# Fitting a helical minibinder to a phage protein

The binder covered a surface made mostly of beta strands, where aromatic and aliphatic side chains lay among charged ones. That surface belonged to our target, a terminal repeat-encoded protein from unclassified Caudoviricetes, or possibly one domain of it.

Target sequence: MNLIFERDDWSVDHEIIIKFKDGNFDWIDPLVSVHEDDGKLVVENERGHTYDYMLDDIEKYRIRVYSSEDIYDVEG

Starting 76-residue minibinder: QSATERNVELFMRIYRRYMRRKKASGVSPRKARFDLEALLEIFEWFSEDEKRMAISRLKSSNGDEEFIKLLEELMQ

Folding the sequences together gives this model.
């Protein structure tokens, strides 16, 4: 098992976007962890769901981080 | 449902989040910017067919004209 990402700041949201070699995408949010295990990318969301993807099927992926530190509304 | 249709539906789910957060009072501009960046990255990864379908769905759903124009320019 090779840990890629583990959420350690629960005030910050995370998500992952995965592109597969066959042209499909997947999007998992809110993201809790990503690790590699036995040729698989294993992704866990905040609700405890795990998604297993074969690494050989993945073209690329991006773990995206959002900070919610702003405290006020936006003027258009 | 084709892979193209599924991928564009994922794009549209993120777009709806983007528009909700862009319009919401009291929401940080970083959230809307975070969503915009996701949309642009996914669009860049899209095939020609996916790009055309995404723009078509945005137009048919009375989507944001400024955003649609941006996507059309990225296809140039």
């Amino acid at each position: 098992m090779n840990l890629i990402f583990e959420r350690d700041d629960w005030s910050v949201d995370h998500e992952i976007i995965i592109k597969f070699k066959d042209g499909n995408f997947d999007w998992i949010d809110p993201l809790v962890s990503v690790h590699e295990d036995d040729g698989k990318l294993v992704v866990e969301n905040e609700r405890g769901h795990t998604y297993d993807y074969m690494l050989d099927d993945i073209e690329k992926y991006r773990i995206r981080v959002y900070s919610s530190e702003d405290i006020y509304d936006v003027e258009g | 449902q084709s892979a193209t249709e599924r991928n564009v539906e994922l794009f549209m789910r993120i777009y709806r989040r983007y528009m909700r957060r862009k319009k919401a009072s009291g929401v940080s501009p970083r959230k809307a910017r975070f969503d915009l960046e996701a949309l642009l990255e996914i669009f860049e990864w899209f095939s020609e067919d996916e790009k055309r379908m995404a723009i078509s769905r945005l137009k048919s759903s009375n989507g944001d004209e400024e955003f649609i124009k941006l996507l059309e320019e990225l296809m140039q």

Every structure and outcome here was computed, and none was measured in a laboratory. Each trial made substitutions in the current lead, the best binder so far, beginning with this starting design.

## 1. Positions 29 and 41

We began in helix 2, with proline 29 to methionine and glutamate 41 to arginine. Modelled with the target, this variant was seemingly a far weaker binder. Glu41 had formed a salt bridge with target Arg62; arginine brought like charges together, and the pose shifted. Repulsion was a plausible cause, although replacing the proline could also have mattered, even without steady target contact.

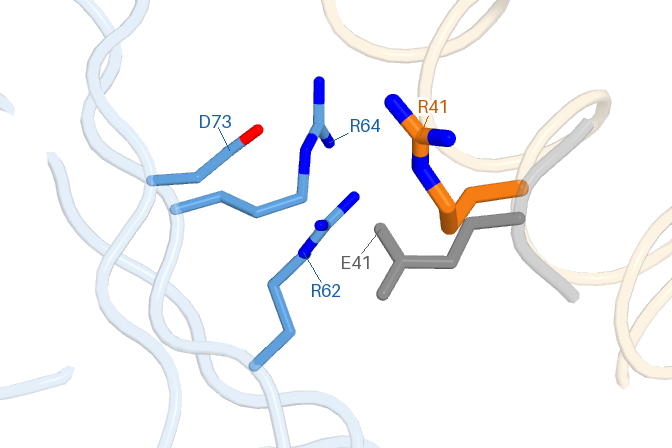
Glutamate 41 to arginine near target Arg62 and Arg64, with the old side chain gray, the new one orange and target residues blue. In every panel, a dashed line is a polar contact in that particular model; the text follows the consensus of the predictions, so the two can differ.

## 2. Position 38

Predicted affinity for the alanine 38 to serine variant went down. In helix 2, alanine had rested against target Arg64. Serine hydrogen-bonded to target Glu15 and Arg64, but binder Arg17 lost its salt bridge to Glu15. The hydroxyl may have competed with an existing partnership.

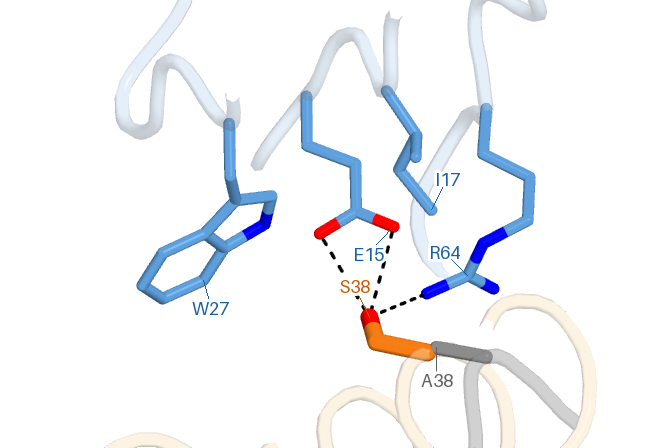
Alanine 38 to serine, beside target Glu15 and Arg64.

## 3. Positions 29 and 46

Next came proline 29 to leucine with phenylalanine 46 to tyrosine. The predicted call was sharply reduced binding. Either ring at loop position 46 met target Phe25, and position 29 still had no steady partner. Binder Leu10 lost touch with target Asp26, but the contacts hardly explained so large a drop.

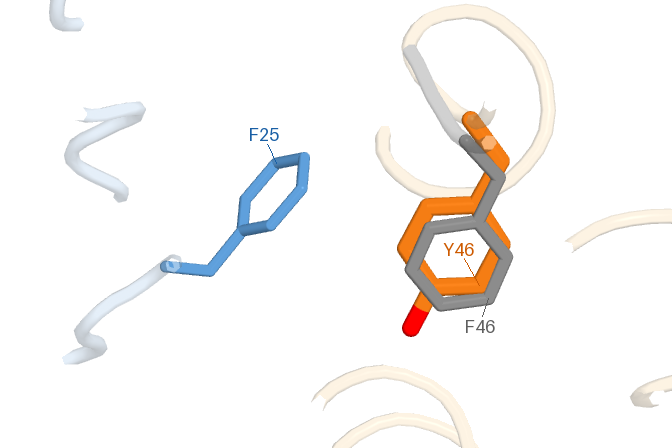
Phenylalanine 46 to tyrosine, beside target Phe25.

## 4. Position 34

The phenylalanine 34 to alanine variant was predicted to bind worse. From helix 2, phenylalanine had lain against target Glu15, Arg64, Val65 and Tyr66, with a backbone hydrogen bond to Arg64. Alanine kept only Tyr66, suggesting that a methyl group was too small to cover this patch.

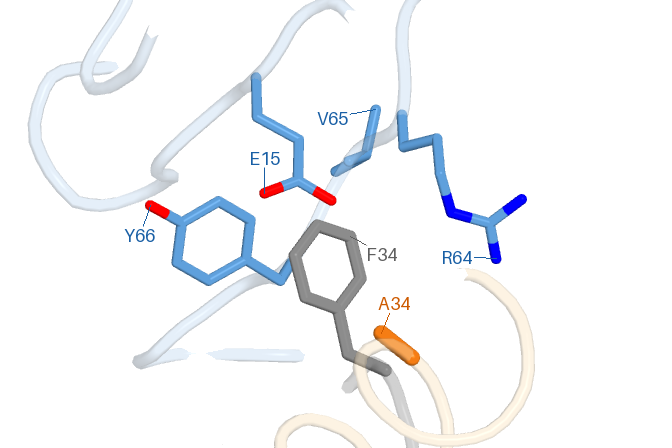
Phenylalanine 34 to alanine, among target Glu15, Arg64, Val65 and Tyr66.

## 5. Position 7

With asparagine 7 to histidine in place, computed binding fell. In helix 1, asparagine had hydrogen-bonded to the backbone of target Gly23 and Phe25. Histidine kept the packing but bonded to target Asn24 instead. The compact amide probably suited that exposed backbone better.

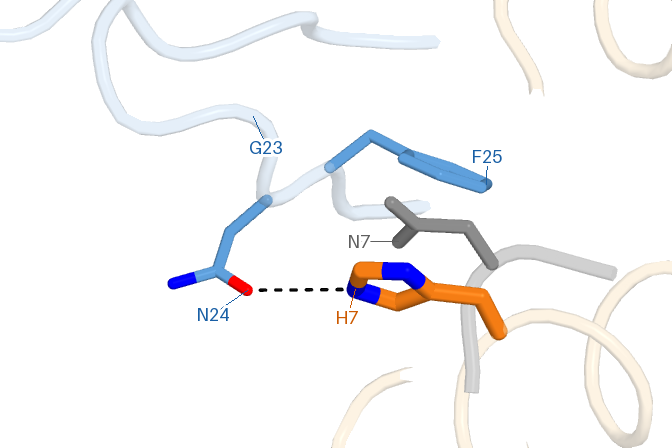
Asparagine 7 to histidine, beside target Gly23, Asn24 and Phe25.

## 6. Positions 14 and 41

The variant combining isoleucine 14 to leucine and glutamate 41 to alanine seemed a weaker binder when modelled. In helix 1, leucine preserved the contact with target Trp27. Ala41 gave up the salt bridge and only grazed target Ile17 and Arg62. That uncompensated loss seemed the likelier cause, though neither substitution was tested alone.

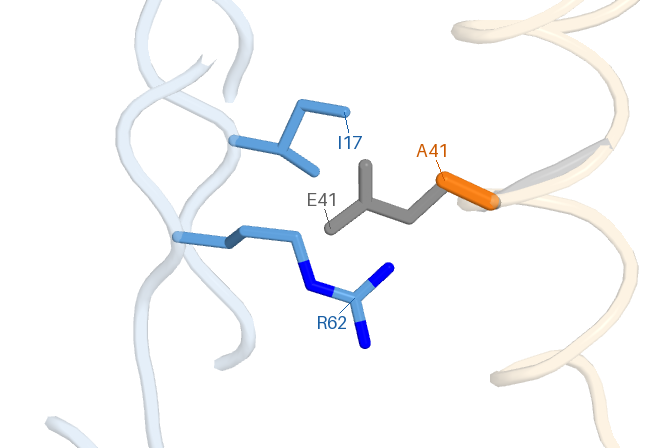
Glutamate 41 to alanine near target Ile17 and Arg62, with the old binder laid onto the new pose.

## 7. Position 37

For glutamate 37 to arginine, predicted affinity dropped. This helix 2 glutamate had only brushed target Arg64. Its replacement put a positive charge near that positive side chain, so even a marginal contact could apparently become repulsive.

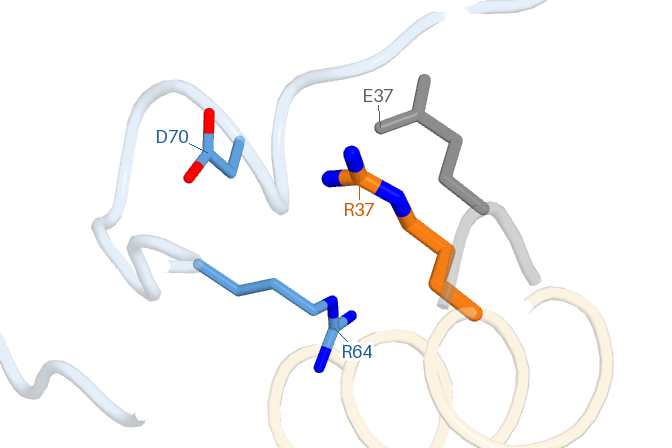
Glutamate 37 to arginine, near target Arg64 and Asp70.

## 8. Positions 31 and 34

We then looked at lysine 31 to tyrosine with phenylalanine 34 to lysine. The prediction was much weaker binding. Both original helix 2 residues had leaned on target Tyr66. The variant could not be placed reliably, leaving its contacts unknown; trading a ring for a positive charge near target Arg64 was one possible explanation.

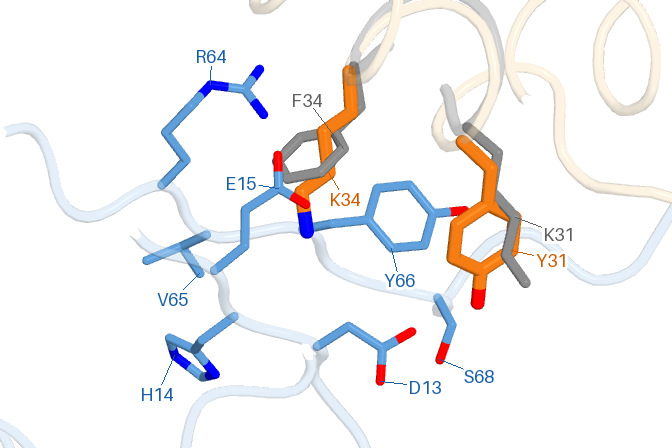
Lysine 31 to tyrosine and phenylalanine 34 to lysine, laid onto the earlier pose near target Arg64 and Tyr66.

## 9. Position 14

The isoleucine 14 to valine variant was expected to bind about as well. Valine, one carbon smaller, still reached target Trp27, so the extra carbon appeared dispensable. The starting design remained the current lead, with no substitution yet retained.

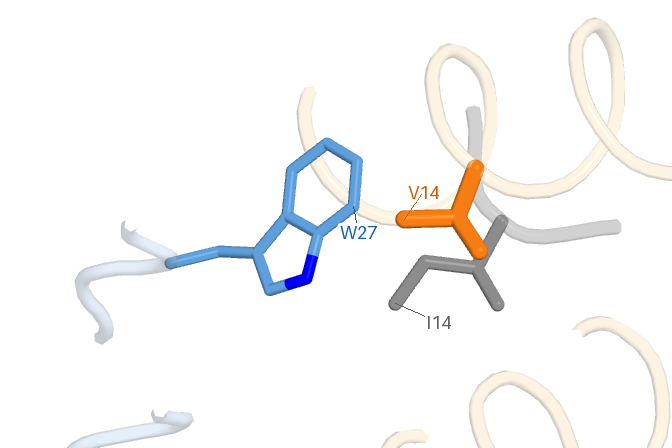
Isoleucine 14 to valine, beside target Trp27.

## 10. Position 41

With glutamate 41 to isoleucine in place, predicted binding rose. Isoleucine surrendered the salt bridge but packed against both target Arg62 and Arg64. Meanwhile, binder Glu37 paired with Arg64, and binder Ile42 reached target Phe25.

Arginine has a hydrocarbon stem beneath its charged tip. Isoleucine plausibly covered those stems, offering bulk that alanine lacked without the repulsion of another arginine. This variant became the current lead.

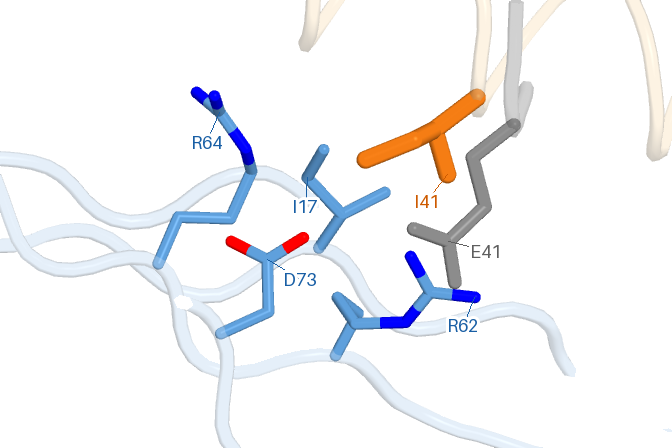
Glutamate 41 to isoleucine, beside target Ile17, Arg62 and Arg64.

## 11. Positions 3 and 50

Adding alanine 3 to isoleucine and glutamate 50 to aspartate gave a seemingly stronger binder in the modelled complex. In helix 1, Ile3 settled against target Asn24, which alanine had scarcely reached. In helix 3, position 50 merely exchanged a glancing contact with target Gly23 for one with Phe25. The added packing may have helped, but the two effects were not separated. Both substitutions joined Ile41 in the current lead.

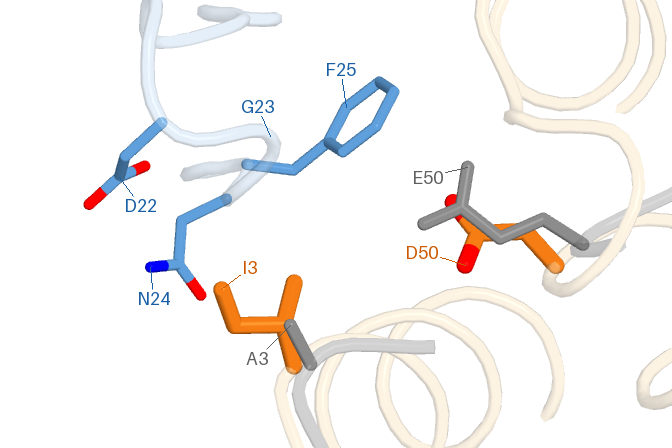
Alanine 3 to isoleucine and glutamate 50 to aspartate, near target Gly23, Asn24 and Phe25.

## 12. Positions 17 and 38

For arginine 17 to asparagine with alanine 38 to glutamate, predicted affinity went down. From helix 1, Arg17 had formed salt bridges with target Glu15 and Asp29 and rested on Trp27; asparagine held none of these. Glu38, replacing a lightly touching alanine, hydrogen-bonded to target Trp27 but brought negative charge against Glu15. Either substitution could have disrupted the charge matching.

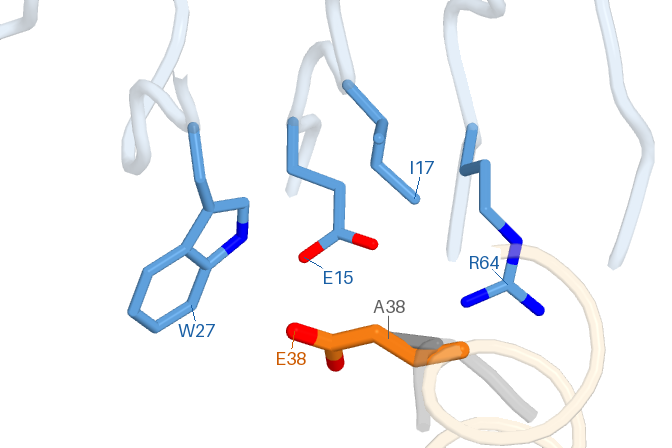
Alanine 38 to glutamate, beside target Glu15 and Trp27.

## 13. Position 34

Then came phenylalanine 34 to aspartate, and the predicted call was reduced binding. Aspartate kept the backbone bond to target Arg64 and the contact with Tyr66, adding hydrogen bonds to Ser67. These apparently could not replace the ring's packing against target Asp13, Glu15, Arg64 and Val65.

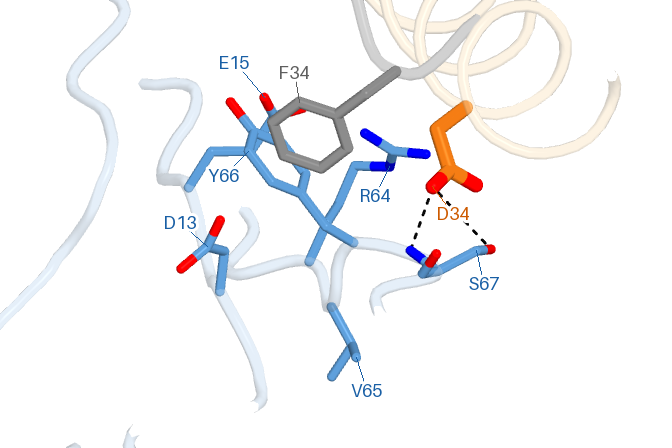
Phenylalanine 34 to aspartate, near target Arg64, Tyr66 and Ser67.

## 14. Positions 6 and 45

The variant with arginine 6 to methionine and tryptophan 45 to glutamine was predicted to bind worse. In helix 1, methionine lost arginine's hydrogen bonds to target Asn24 and the Phe25 backbone. In helix 2, tryptophan had spanned target Ile17, Lys19, Phe25, Lys60, Tyr61 and Arg62; glutamine reached only Phe25 and Lys60, hydrogen-bonding to the latter. Both losses may have contributed.

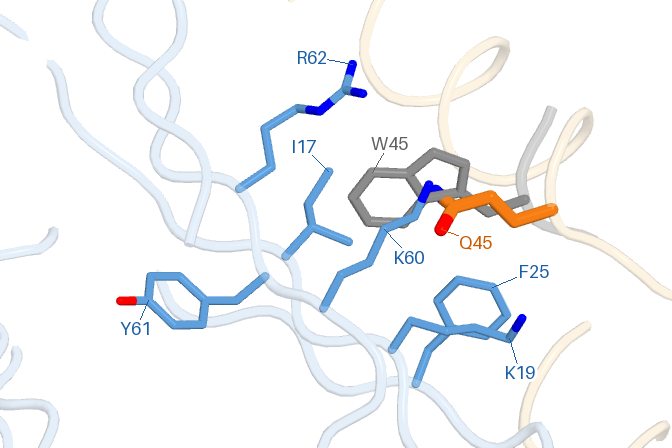
Tryptophan 45 to glutamine, among target Ile17, Lys19, Phe25 and Lys60.

## 15. Positions 21 and 42

With arginine 21 to leucine and isoleucine 42 to valine in place, computed binding stayed about level. Position 21, in helix 1, lost only a faint contact with target Asp13. In helix 2, valine still met target Ile17 and Phe25, apparently doing the same job. Neither substitution was kept.

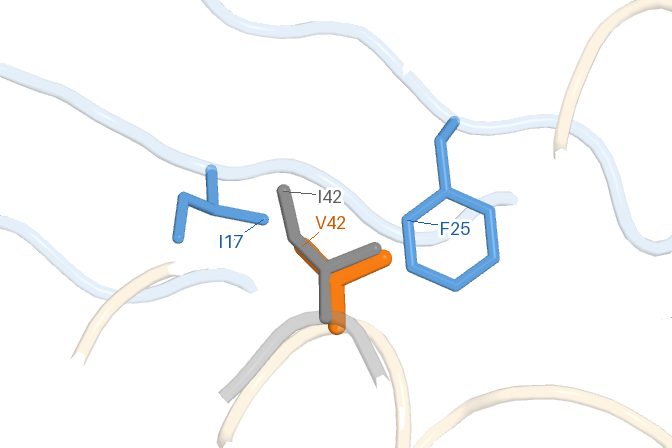
Isoleucine 42 to valine, beside target Ile17 and Phe25.

## 16. Positions 21 and 34

The variant pairing arginine 21 to tyrosine with phenylalanine 34 to tyrosine seemed, as modelled, little different as a binder. Tyr21 found no steady partner. Tyr34 packed less widely than phenylalanine but retained target Asp13, Tyr66 and the backbone bond to Arg64, suggesting that either ring could serve. The current lead stood.

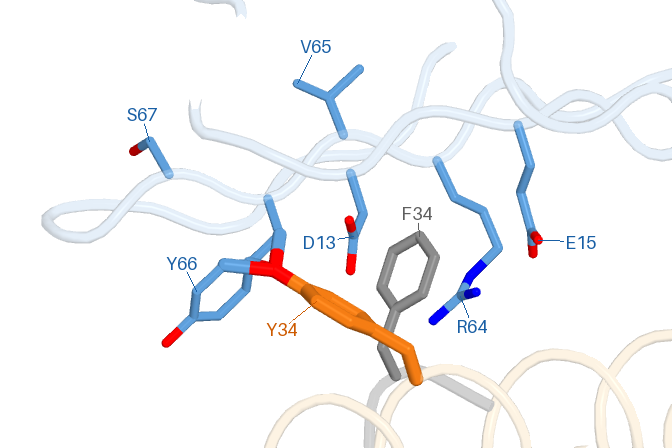
Phenylalanine 34 to tyrosine, near target Asp13, Arg64 and Tyr66.

## 17. Position 7

Predicted affinity for the asparagine 7 to tryptophan variant went down steeply. Tryptophan lay against target Lys19, Asn24 and Phe25, but the hydrogen bond to the Gly23 backbone disappeared, and binder Ile3 lost its packing against Asn24. As with histidine, a ring seemed a poor replacement for the small amide.

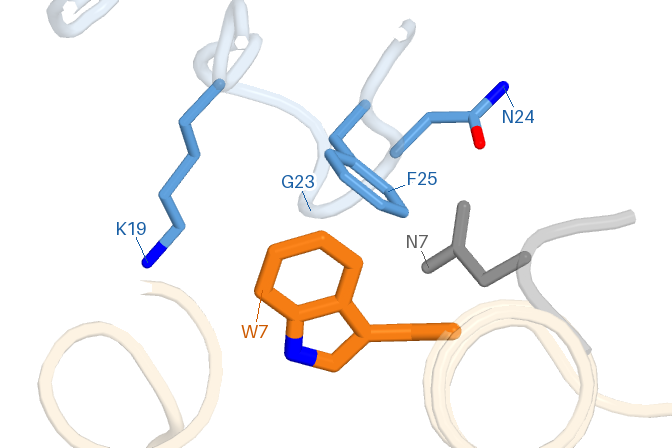
Asparagine 7 to tryptophan, among target Lys19, Gly23, Asn24 and Phe25.

## What the target asked of a binder

The best design carried alanine 3 to isoleucine, glutamate 41 to isoleucine and glutamate 50 to aspartate. It was predicted to bind far better than the start, with a confidently modelled interface.

Final sequence: QSITERNVELFMRIYRRYMRRKKASGVSPRKARFDLEALLIIFEWFSEDDKRMAISRLKSSNGDEEFIKLLEELMQ

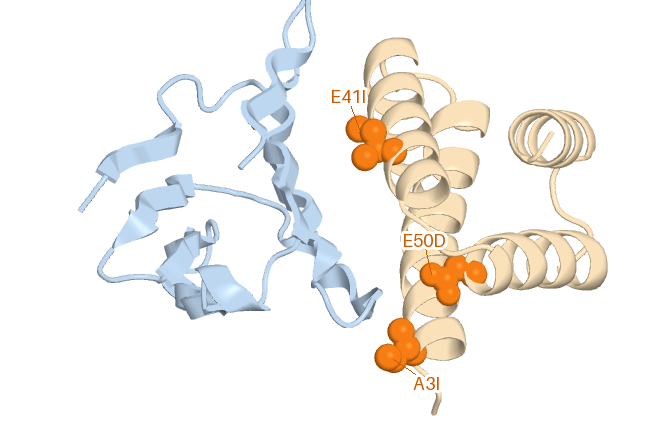
The final complex, with the target pale blue, the binder pale orange and the substituted side chains as orange spheres.

Along the binder's helix 2, the predictions favored an aromatic ring at 34, a small alanine at 38 and a branched hydrophobic residue at 41, against the target's arginines. Paired substitutions gave more tentative support to isoleucine or valine at 42 and a broad tryptophan at 45, over target Ile17 and Phe25.

Along helix 1, they favored asparagine at 7 for the target's exposed backbone and accepted isoleucine or valine at 14, which joined binder Leu10 against target Trp27. Again from paired trials, they leaned toward isoleucine at 3, a hydrogen-bonding arginine at 6 and an arginine at 17 facing the target's acidic residues.

They disfavored positive charge at binder positions 37 and 41, polar side chains at 38, rings at 7 and loss of the ring at 34. Both variants replacing binder Pro29 also fared badly, though its own role remained unresolved. Overall, the predictions favored broad packing that preserved Asn7's hold on the target backbone and kept like charges apart.